# Reviewing a minibinder against an archaeal DUF488 protein

The target was a DUF488 domain-containing protein from a Thermoprotei archaeon. Its binding site was a hydrophobic patch with a charged rim, formed mainly by helices and a neighbouring strand.

Target sequence: MYKIIYTLGYGGRTIEEFLSIIRSFSITIVIDVRRFPRSKIPYFNKVYLEKILMHKGIQYYWLGDFLGGYRGGYRKYMLSKEYELGIAILEKILQRTLYSGENAVIICLEKNPKGCHRRFIAETMENKGYPVIHIIEKSKVIKHRELMESAGGGI

Starting binder, 69 residues: NLDENTPEGKAEIKKQIDELEAEAKKTKNDLAVELVGELRKVAARAREKTDFRLIRKLRKLIEEEIRNQ

Predicted complex (target, then binder):
């Protein structure tokens, strides 16, 4: 059985709100897919975010070198050796580092997953059998399948 | 220093991969061992400049994993 993969955008959130969401979904692994893991808000810069998460017992992996945006067309990039390797690395992290009751989250800036390249990563992972759930708020999630159905038919 | 797309460059890359595998096994880091396996596959098929760039990126990730775990 494949574990659920969460996604979360930190945009518009304080670090406290971000961490509260992380904890409420029992997340112990954060996968940062930003090509450039920087922010005007210091706590979301990779250097600081990684330390904050580690102090909370949450593992941090930066996969932006493989899965980051800004590729001149992400859907075309998805055909590349770099992307394919990034997905393989992601799967190995999920399979080797998650224990029962623990979850992983893929993070980037945009609160709305439709505005973020993470929607394509979610599509890839769902095609491989991993259910993907986009966290919008602490009490509001959207299954990736539902996000795609509304874009295709029920918009 | 060495041109990576030569027999000498590829031998150096293989040596670096073997050393990284030994370090991963010594620390008993199962994720790192599996990632070295992926690195070895990439290195075996490397033909282009972008392949060697990918080798360097994955090696850096594995080194960080070993160091942090």
């Amino acid at each position: 059985m494949y574990k659920i993969i969460y996604t979360l955008g930190y945009g518009g959130r304080t670090i406290e709100e971000f961490l509260s969401i992380i904890r409420s979904f029992s997340i112990t692994i954060v996968i940062d897919v930003r090509r450039f893991p920087r922010s005007k808000i210091p706590y979301f810069n990779k250097v600081y975010l990684e330390k904050i998460l580690m102090h909370k017992g949450i593992q941090y992996y930066w996969l932006g070198d493989f899965l980051g945006g800004y590729r001149g067309g992400y859907r075309k990039y998805m055909l590349s050796k770099e992307y394919e390797l990034g997905i393989a690395i992601l799967e190995k992290i999920l399979q080797r580092t998650l224990y029962s009751g623990e979850n992983a989250v893929i993070i980037c800036l945009e609160k709305n997953p439709k505005g973020c390249h993470r929607r394509f990563i979610a599509e890839t992972m769902e095609n491989k059998g991993y259910p993907v759930i986009h966290i919008i708020e602490k009490s509001k999630v959207i299954k990736h399948r539902e996000l795609m159905e509304s874009a295709g038919g029920g918009i | 220093n060495l041109d990576e797309n030569t027999p000498e460059g590829k031998a150096e890359i293989k040596k670096q991969i073997d050393e990284l595998e030994a370090e991963a096994k010594k620390t008993k880091n199962d994720l790192a061992v599996e990632l070295v396996g992926e690195l070895r596959k990439v290195a075996a098929r490397a033909r282009e400049k972008t392949d060697f760039r990918l080798i360097r990126k994955l090696r850096k990730l594995i080194e960080e994993e070993i160091r942090n775990q």

The binder initially laid Leu31, Leu35 and Val42 from its second helix, and Leu54, Leu58 and Leu61 from its third, across target Tyr61, Leu63, Phe66, Leu85, Ile89 and Ile93. Salt bridges reached target Lys81, Glu82, Lys92 and Arg96.

All structures and binding outcomes here were predictions from modelled interfaces, not measurements. Each step applied mutations to the baseline, the best design up to that point, and was judged against it.

## Step 1: E38D/E65K

Binding computed for E38D/E65K was essentially unaltered, and the baseline stayed. The binder's shorter Asp38 kept the salt bridge to target Lys92 but lost the packing against it. Binder Lys65 rested on target Tyr61, where glutamate had formed a hydrogen bond, which suggested that this bond was replaceable.

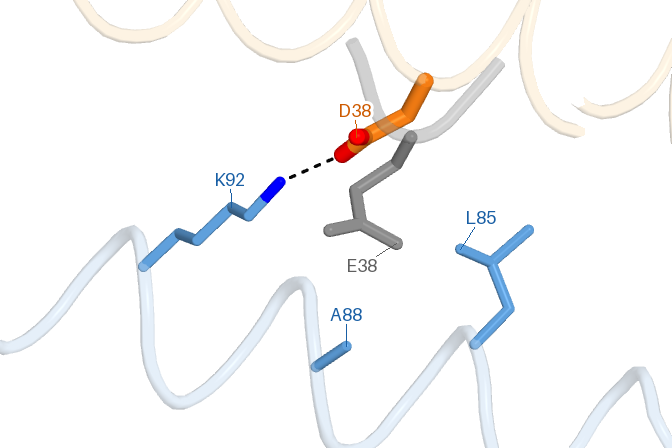
E38D, with the old side chain gray, the new one orange, and target Leu85, Ala88 and Lys92 blue. In every panel, a dashed line is a polar contact in that particular model; some don't hold up in repeat predictions, and the text doesn't count them.

## Step 2: A11K/L35F

With A11K/L35F, the binder was predicted to grip the target better, and both mutations were carried forward. Binder Phe35 kept leucine's contacts with target Ile89 and Lys92 and also reached Ile93. Binder Leu39 settled onto target Leu85, although binder Leu58 left target Leu85 and Ile89. Position 11, in the binder's first helix, had no steady contact before or after. Broader coverage by the ring was a plausible explanation, but this step did not separate the two mutations.

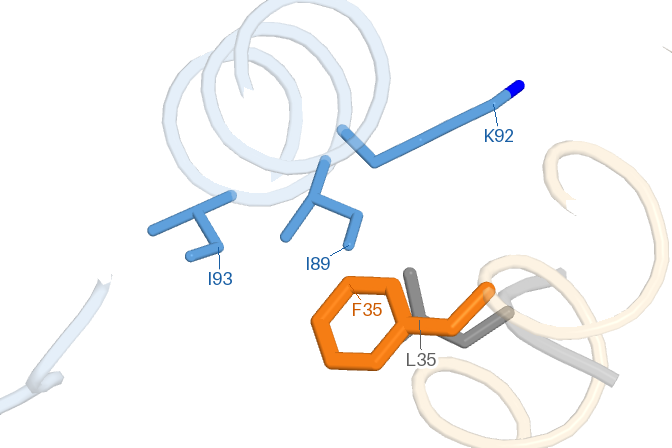
L35F beside target Ile89, Lys92 and Ile93.

## Step 3: L31Y/E34K

The thing to know about L31Y/E34K was that it greatly weakened the predicted interaction, so it was dropped. Binder Leu31 had nestled among target Tyr61, Lys92 and Arg96, with binder Glu34 against that same lysine. The variant could not be placed reliably. Tyrosine may have been too bulky, or the new lysine repelled by this basic edge.

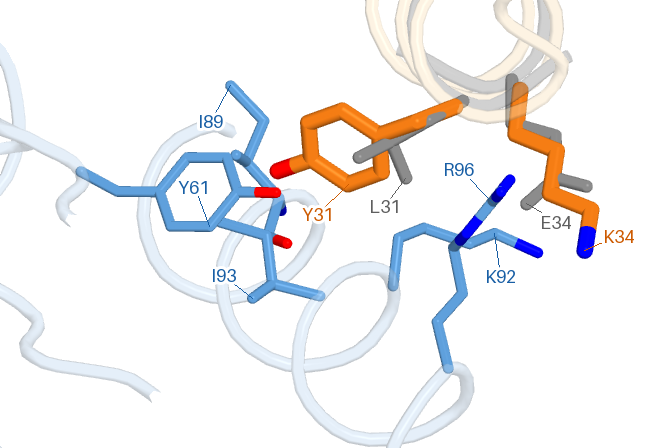
L31Y/E34K laid onto the earlier pose, with target Tyr61, Ile89, Lys92, Ile93 and Arg96.

## Step 4: L31Q/T50N

Introducing L31Q/T50N brought a large decline in predicted binding, and neither mutation was kept. Binder Gln31 held only target Arg96, giving up Tyr61 and Lys92, while binder Asn50 lost threonine's contact with target Glu82. The pose shifted, and binder Glu38 lost its salt bridge to target Lys92. A polar amide may have been a poor substitute for leucine's nonpolar surface.

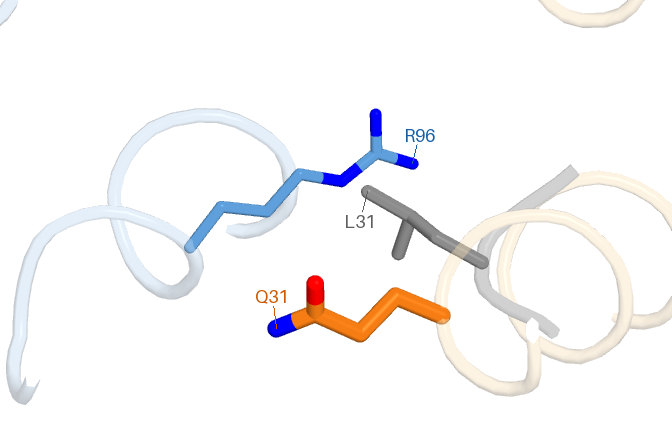
L31Q near target Arg96, with the old binder laid onto the new pose.

## Step 5: R53D/L54A/L61H

Under R53D/L54A/L61H, the modelled interface became much weaker, and the baseline stood. Binder Asp53 put a like charge near target Glu82, formerly arginine's salt-bridge partner. Binder Ala54 only grazed the surface, where leucine had covered target Lys81, Glu82 and Leu85. Binder His61 exchanged packing on target Leu63 and Ile89 for a hydrogen bond to target Asp65. Any of these losses could have contributed.

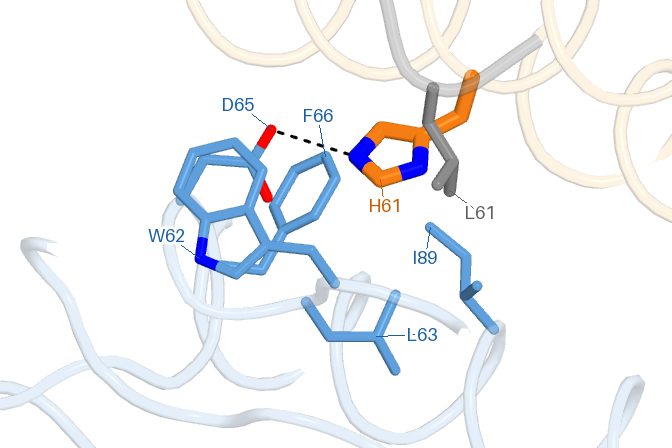
L61H among target Trp62, Leu63, Asp65, Phe66 and Ile89.

## Step 6: L31T/K57Y

Far weaker binding was computed for L31T/K57Y, which was set aside. Binder Lys57 had lain against target Asp65 and Phe66 and hydrogen-bonded to the former's backbone. No trustworthy pose emerged to show what replaced this. Threonine may also have been too short and polar to fill binder Leu31's place by target Tyr61.

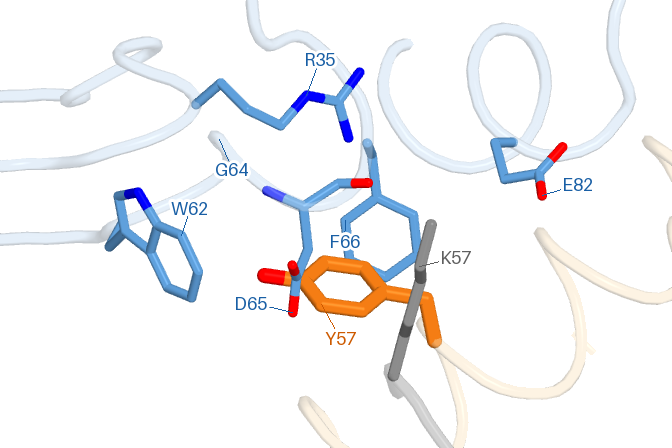
K57Y laid onto the earlier pose, near target Arg35, Trp62, Asp65 and Phe66.

## Step 7: L39V/E65R

With L39V/E65R, the binder was expected to grip the target worse, so the baseline remained. Binder Val39 still touched target Leu85. Binder Arg65 lay against target Tyr61, which glutamate had only brushed, and hydrogen-bonded to it and to target Gln59. Binder Arg45 lost its packing on target Glu84, but the contacts did not clearly explain the decline.

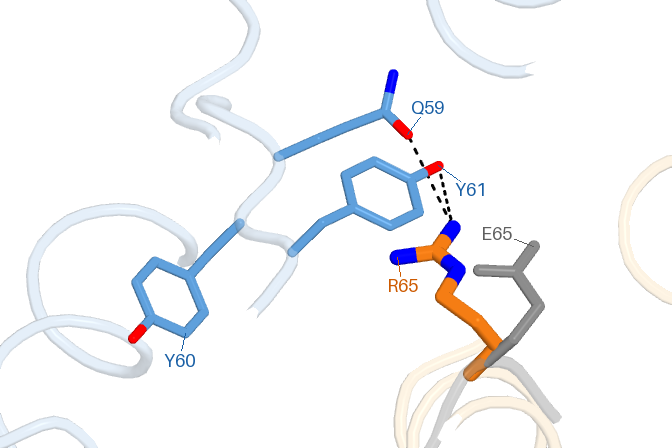
E65R beside target Gln59, Tyr60 and Tyr61.

## Step 8: T27H/D30E/E65L

The point about T27H/D30E/E65L was that it strengthened the predicted interaction, and all three mutations entered the baseline. Binder Leu65 packed against target Tyr61, replacing glutamate's glancing contact. Binder position 27 still had no steady partner, and position 30 lost a faint touch on target Arg96. A nonpolar side chain against the aromatic ring seemed the likeliest benefit, though it was not tested alone.

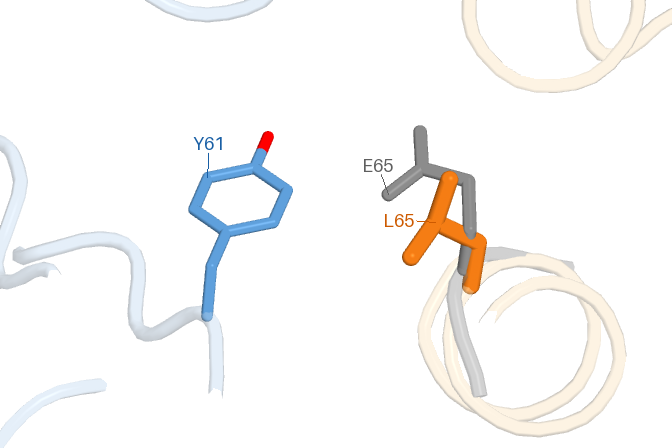
E65L beside target Tyr61.

## Step 9: E38W/L54Y

Introducing E38W/L54Y gave a steep decline in computed binding, and the pair was discarded. Binder Trp38 lay on target Leu85 and Ala88, forfeiting the salt bridge to Lys92. Binder Tyr54 kept target Glu82 but lost Lys81. Binder Leu31 and Leu39 also lost packing, suggesting that the larger rings disturbed the fit beyond their own positions.

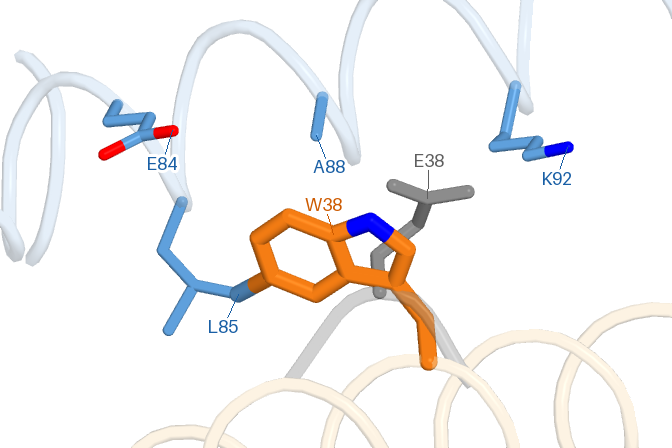
E38W among target Glu84, Leu85, Ala88 and Lys92.

## Step 10: L65F/N68I

Under L65F/N68I, the predicted interface became weaker, and neither change was retained. Binder Phe65 met target Tyr61 as leucine had. Binder Asn68 had hydrogen-bonded to target Glu50 and touched Met54, whereas isoleucine merely rested against the glutamate. Losing a polar partner for that acid may have mattered, as may binder Leu31's lost contact with target Ile93.

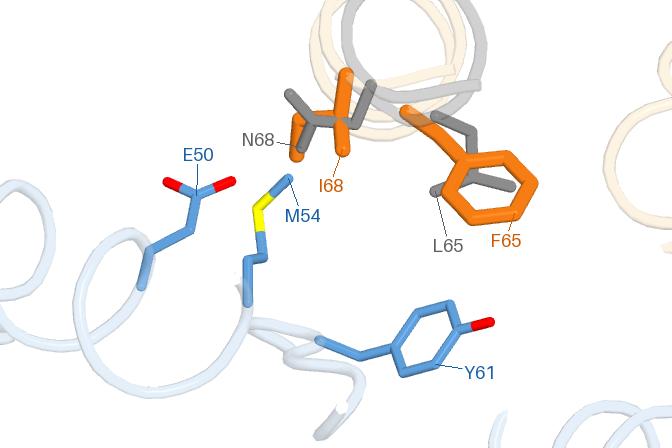
L65F/N68I with target Glu50, Met54 and Tyr61.

## Step 11: F35D/R45H/L54W

Binding computed for F35D/R45H/L54W was far weaker, leaving the baseline in place. Binder Phe35 had covered target Ile89, Lys92 and Ile93, binder Arg45 had paired with target Glu84, and binder Leu54 had touched target Lys81 and Glu82. The variant had no dependable placement. A charge facing the isoleucines, a lost ion pair and tryptophan's bulk were all possible causes.

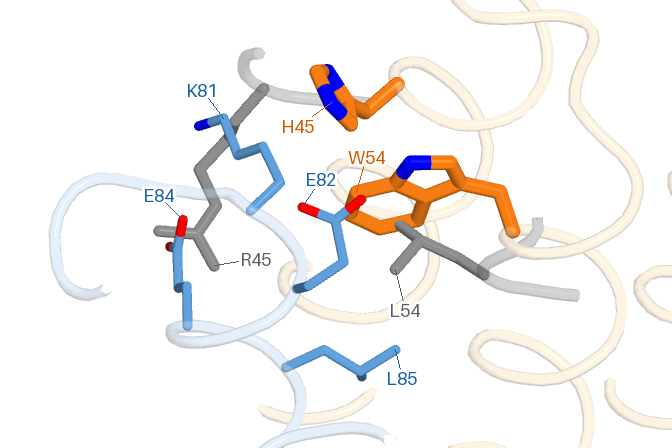
R45H/L54W with target Lys81, Glu82, Glu84 and Leu85.

## Step 12: D51A/K57L

With D51A/K57L, the modelled binder gripped the target better and became the baseline. Binder Ala51 gave up a salt bridge to target Lys81, against which binder Thr50 now packed. Binder Leu57 stayed on target Asp65 and Phe66 without lysine's backbone hydrogen bond. Leucine may have suited the aromatic ring better, but the contacts alone did not explain a gain that came with lost polar interactions.

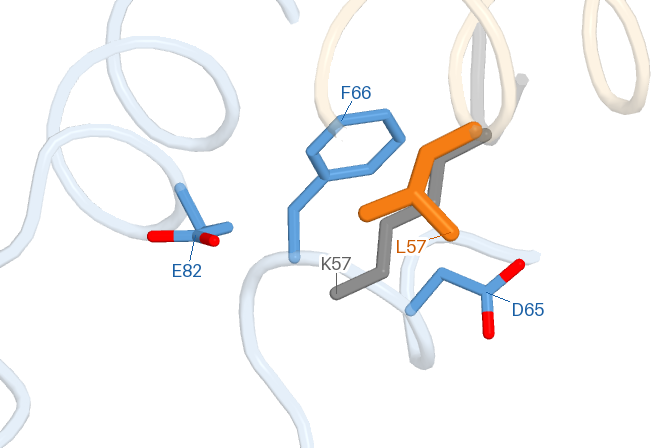
K57L near target Asp65, Phe66 and Glu82.

## Step 13: K60M/E64H

The finding for K60M/E64H was that it left the predicted interaction about the same, so it was not adopted. Binder Met60 lost lysine's packing on target Trp62 and salt bridge to Asp65. Binder His64 gave up a salt bridge to target Lys46, but replaced a like-charge approach to target Glu50 with a hydrogen bond. That relief may have offset the losses.

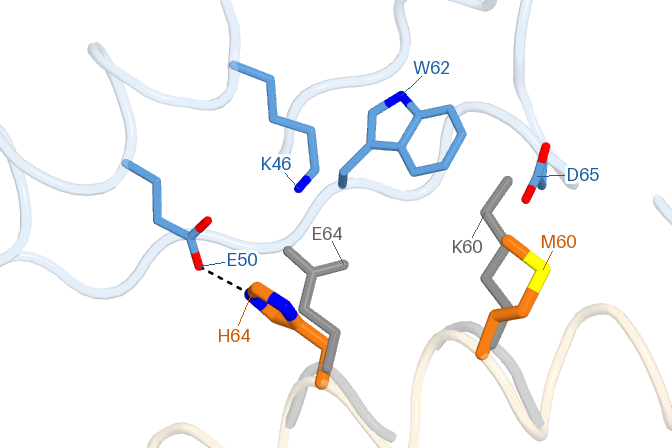
K60M/E64H with target Lys46, Glu50, Trp62 and Asp65.

## Step 14: E38L/V42R

Introducing E38L/V42R produced no real shift in predicted binding, and the baseline held. Binder Leu38 lost the salt bridge to target Lys92 but still packed there and on Ala88, adding Ile89. Binder Arg42 kept target Leu85 while losing Lys81 and Glu84. Extra nonpolar contact may have compensated for the missing ion pair.

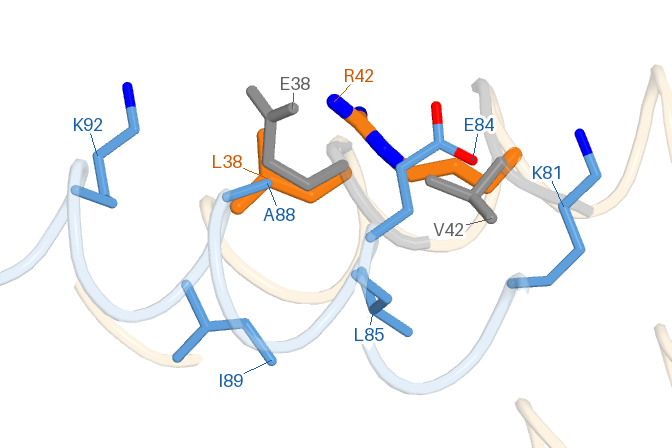
E38L/V42R with target Lys81, Glu84, Leu85, Ala88, Ile89 and Lys92.

## Step 15: R53K/I66V

Under R53K/I66V, the computed interface became neither stronger nor weaker, and the mutations were left behind. Binder Lys53 preserved the salt bridge to target Glu82 and also lay against it, as befitted an exchange of positive side chains. Binder position 66 made no lasting contact with either residue in place.

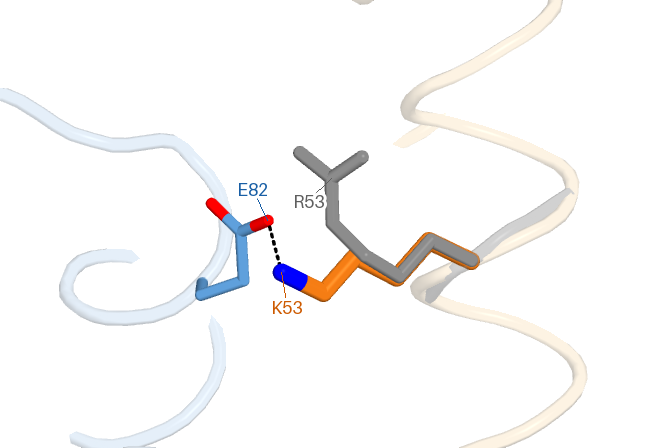
R53K beside target Glu82.

## Step 16: F35L/R53W

Roughly unaltered binding was computed for F35L/R53W, so the baseline continued. Binder Leu35 kept target Ile89 and Lys92 but lost Ile93. Binder Trp53 replaced the salt bridge to target Glu82 with a hydrogen bond and packing. Either tryptophan made up for the smaller residue, or phenylalanine mattered less here than step 2 had suggested.

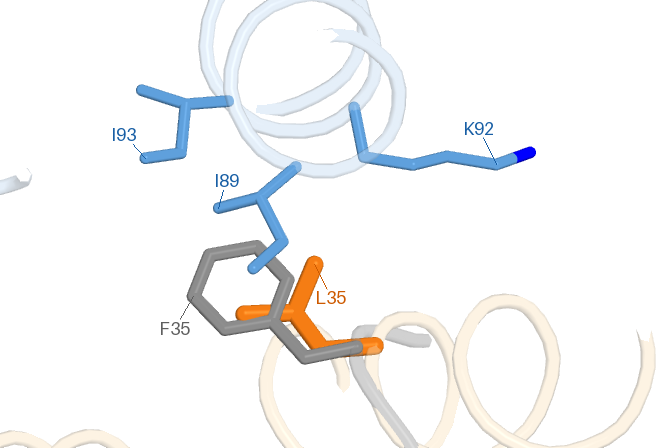
F35L beside target Ile89, Lys92 and Ile93.

## Step 17: L31V/L58F/L61E

With L31V/L58F/L61E, the binder's predicted grip was far worse, and the variant was dropped. Binder Leu31 had touched target Tyr61, Ile93, Arg96 and Thr97, while binder Leu58 had met target Phe66. Binder Leu61 had covered target Leu63 and Ile89. Burying a glutamate there could have been costly, but with the pose uncertain, the two changes in shape remained suspects too.

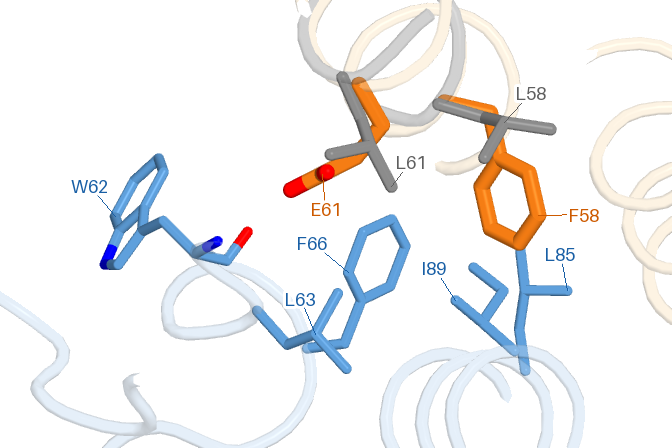
L58F/L61E laid onto the earlier pose, with target Trp62, Leu63, Phe66, Leu85 and Ile89.

## Step 18: E30W/F35G/E64K

The thing to know about E30W/F35G/E64K was that it left predicted binding much as it was, and it was not carried forward. Binder Gly35 scarcely reached the target, but binder Trp30 now covered target Lys92, Ile93 and Arg96, perhaps replacing part of the lost phenylalanine surface. Binder Lys64 reversed glutamate's compromise, pairing with target Glu50 while approaching the like charge of target Lys46.

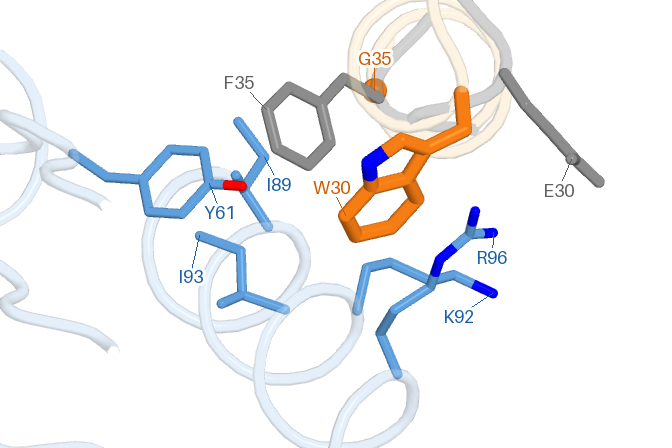
E30W/F35G with target Tyr61, Ile89, Lys92, Ile93 and Arg96.

## Step 19: L31W/L54D/L57V

Introducing L31W/L54D/L57V caused a large decline in predicted binding, and the baseline was retained. The new complex could not be modelled with confidence. Tryptophan may have crowded binder Leu31's niche by target Tyr61 and Ile93, and binder Asp54 would have faced target Glu82 and Leu85 with an unsuitable charge. Binder Val57 may also have fallen short of target Phe66.

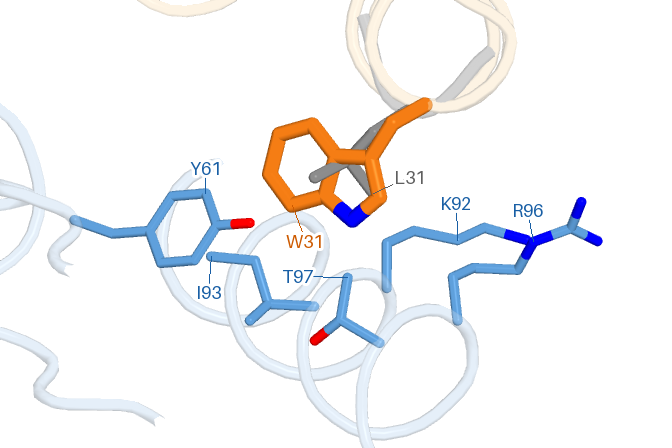
L31W laid onto the earlier pose, with target Tyr61, Lys92, Ile93, Arg96 and Thr97.

## A11K/T27H/D30E/L35F/D51A/K57L/E65L

The best design came from step 12 and included the mutations from steps 2 and 8. It was predicted to bind far better than the start, with a confidently modelled interface.

Final sequence: NLDENTPEGKKEIKKQIDELEAEAKKHKNELAVEFVGELRKVAARAREKTAFRLIRLLRKLIEELIRNQ

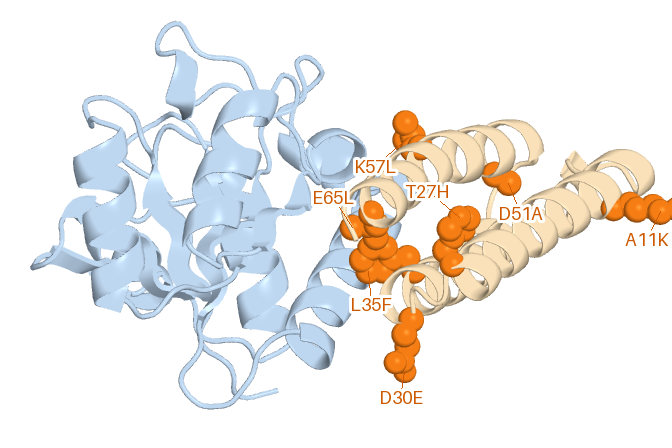
The whole final complex, with the target pale blue, the binder pale orange and side chains that differ from the start as orange spheres.

## What this target wants from a binder

The predictions favored medium-sized nonpolar side chains across the patch. Binder Leu31 sat by target Tyr61 and Ile93, binder Leu54 by target Leu85, and binder Leu61 by target Leu63 and Ile89. Every variant that replaced one of these fared far worse, although each carried other mutations. Binder Leu57 against target Phe66 and binder Leu65 against target Tyr61 each arrived in an improving step. Binder Phe35 covered target Ile89 and Ile93, but smaller residues there were tolerated alongside a tryptophan at binder position 30 or 53.

The rim appeared more forgiving. In combination with other changes, binder position 38 accepted an acid or leucine opposite target Lys92, and binder position 53 accepted arginine, lysine or tryptophan, all hydrogen-bond donors, opposite target Glu82. Binder positions 60 and 64 also tolerated substitution.

The predictions argued against acids at binder positions 35, 53, 54 and 61, against shrinking the leucines at 31 and 54, and against large rings at those two positions or at 38. Overall, they favored well-fitted nonpolar packing over additional hydrogen bonds.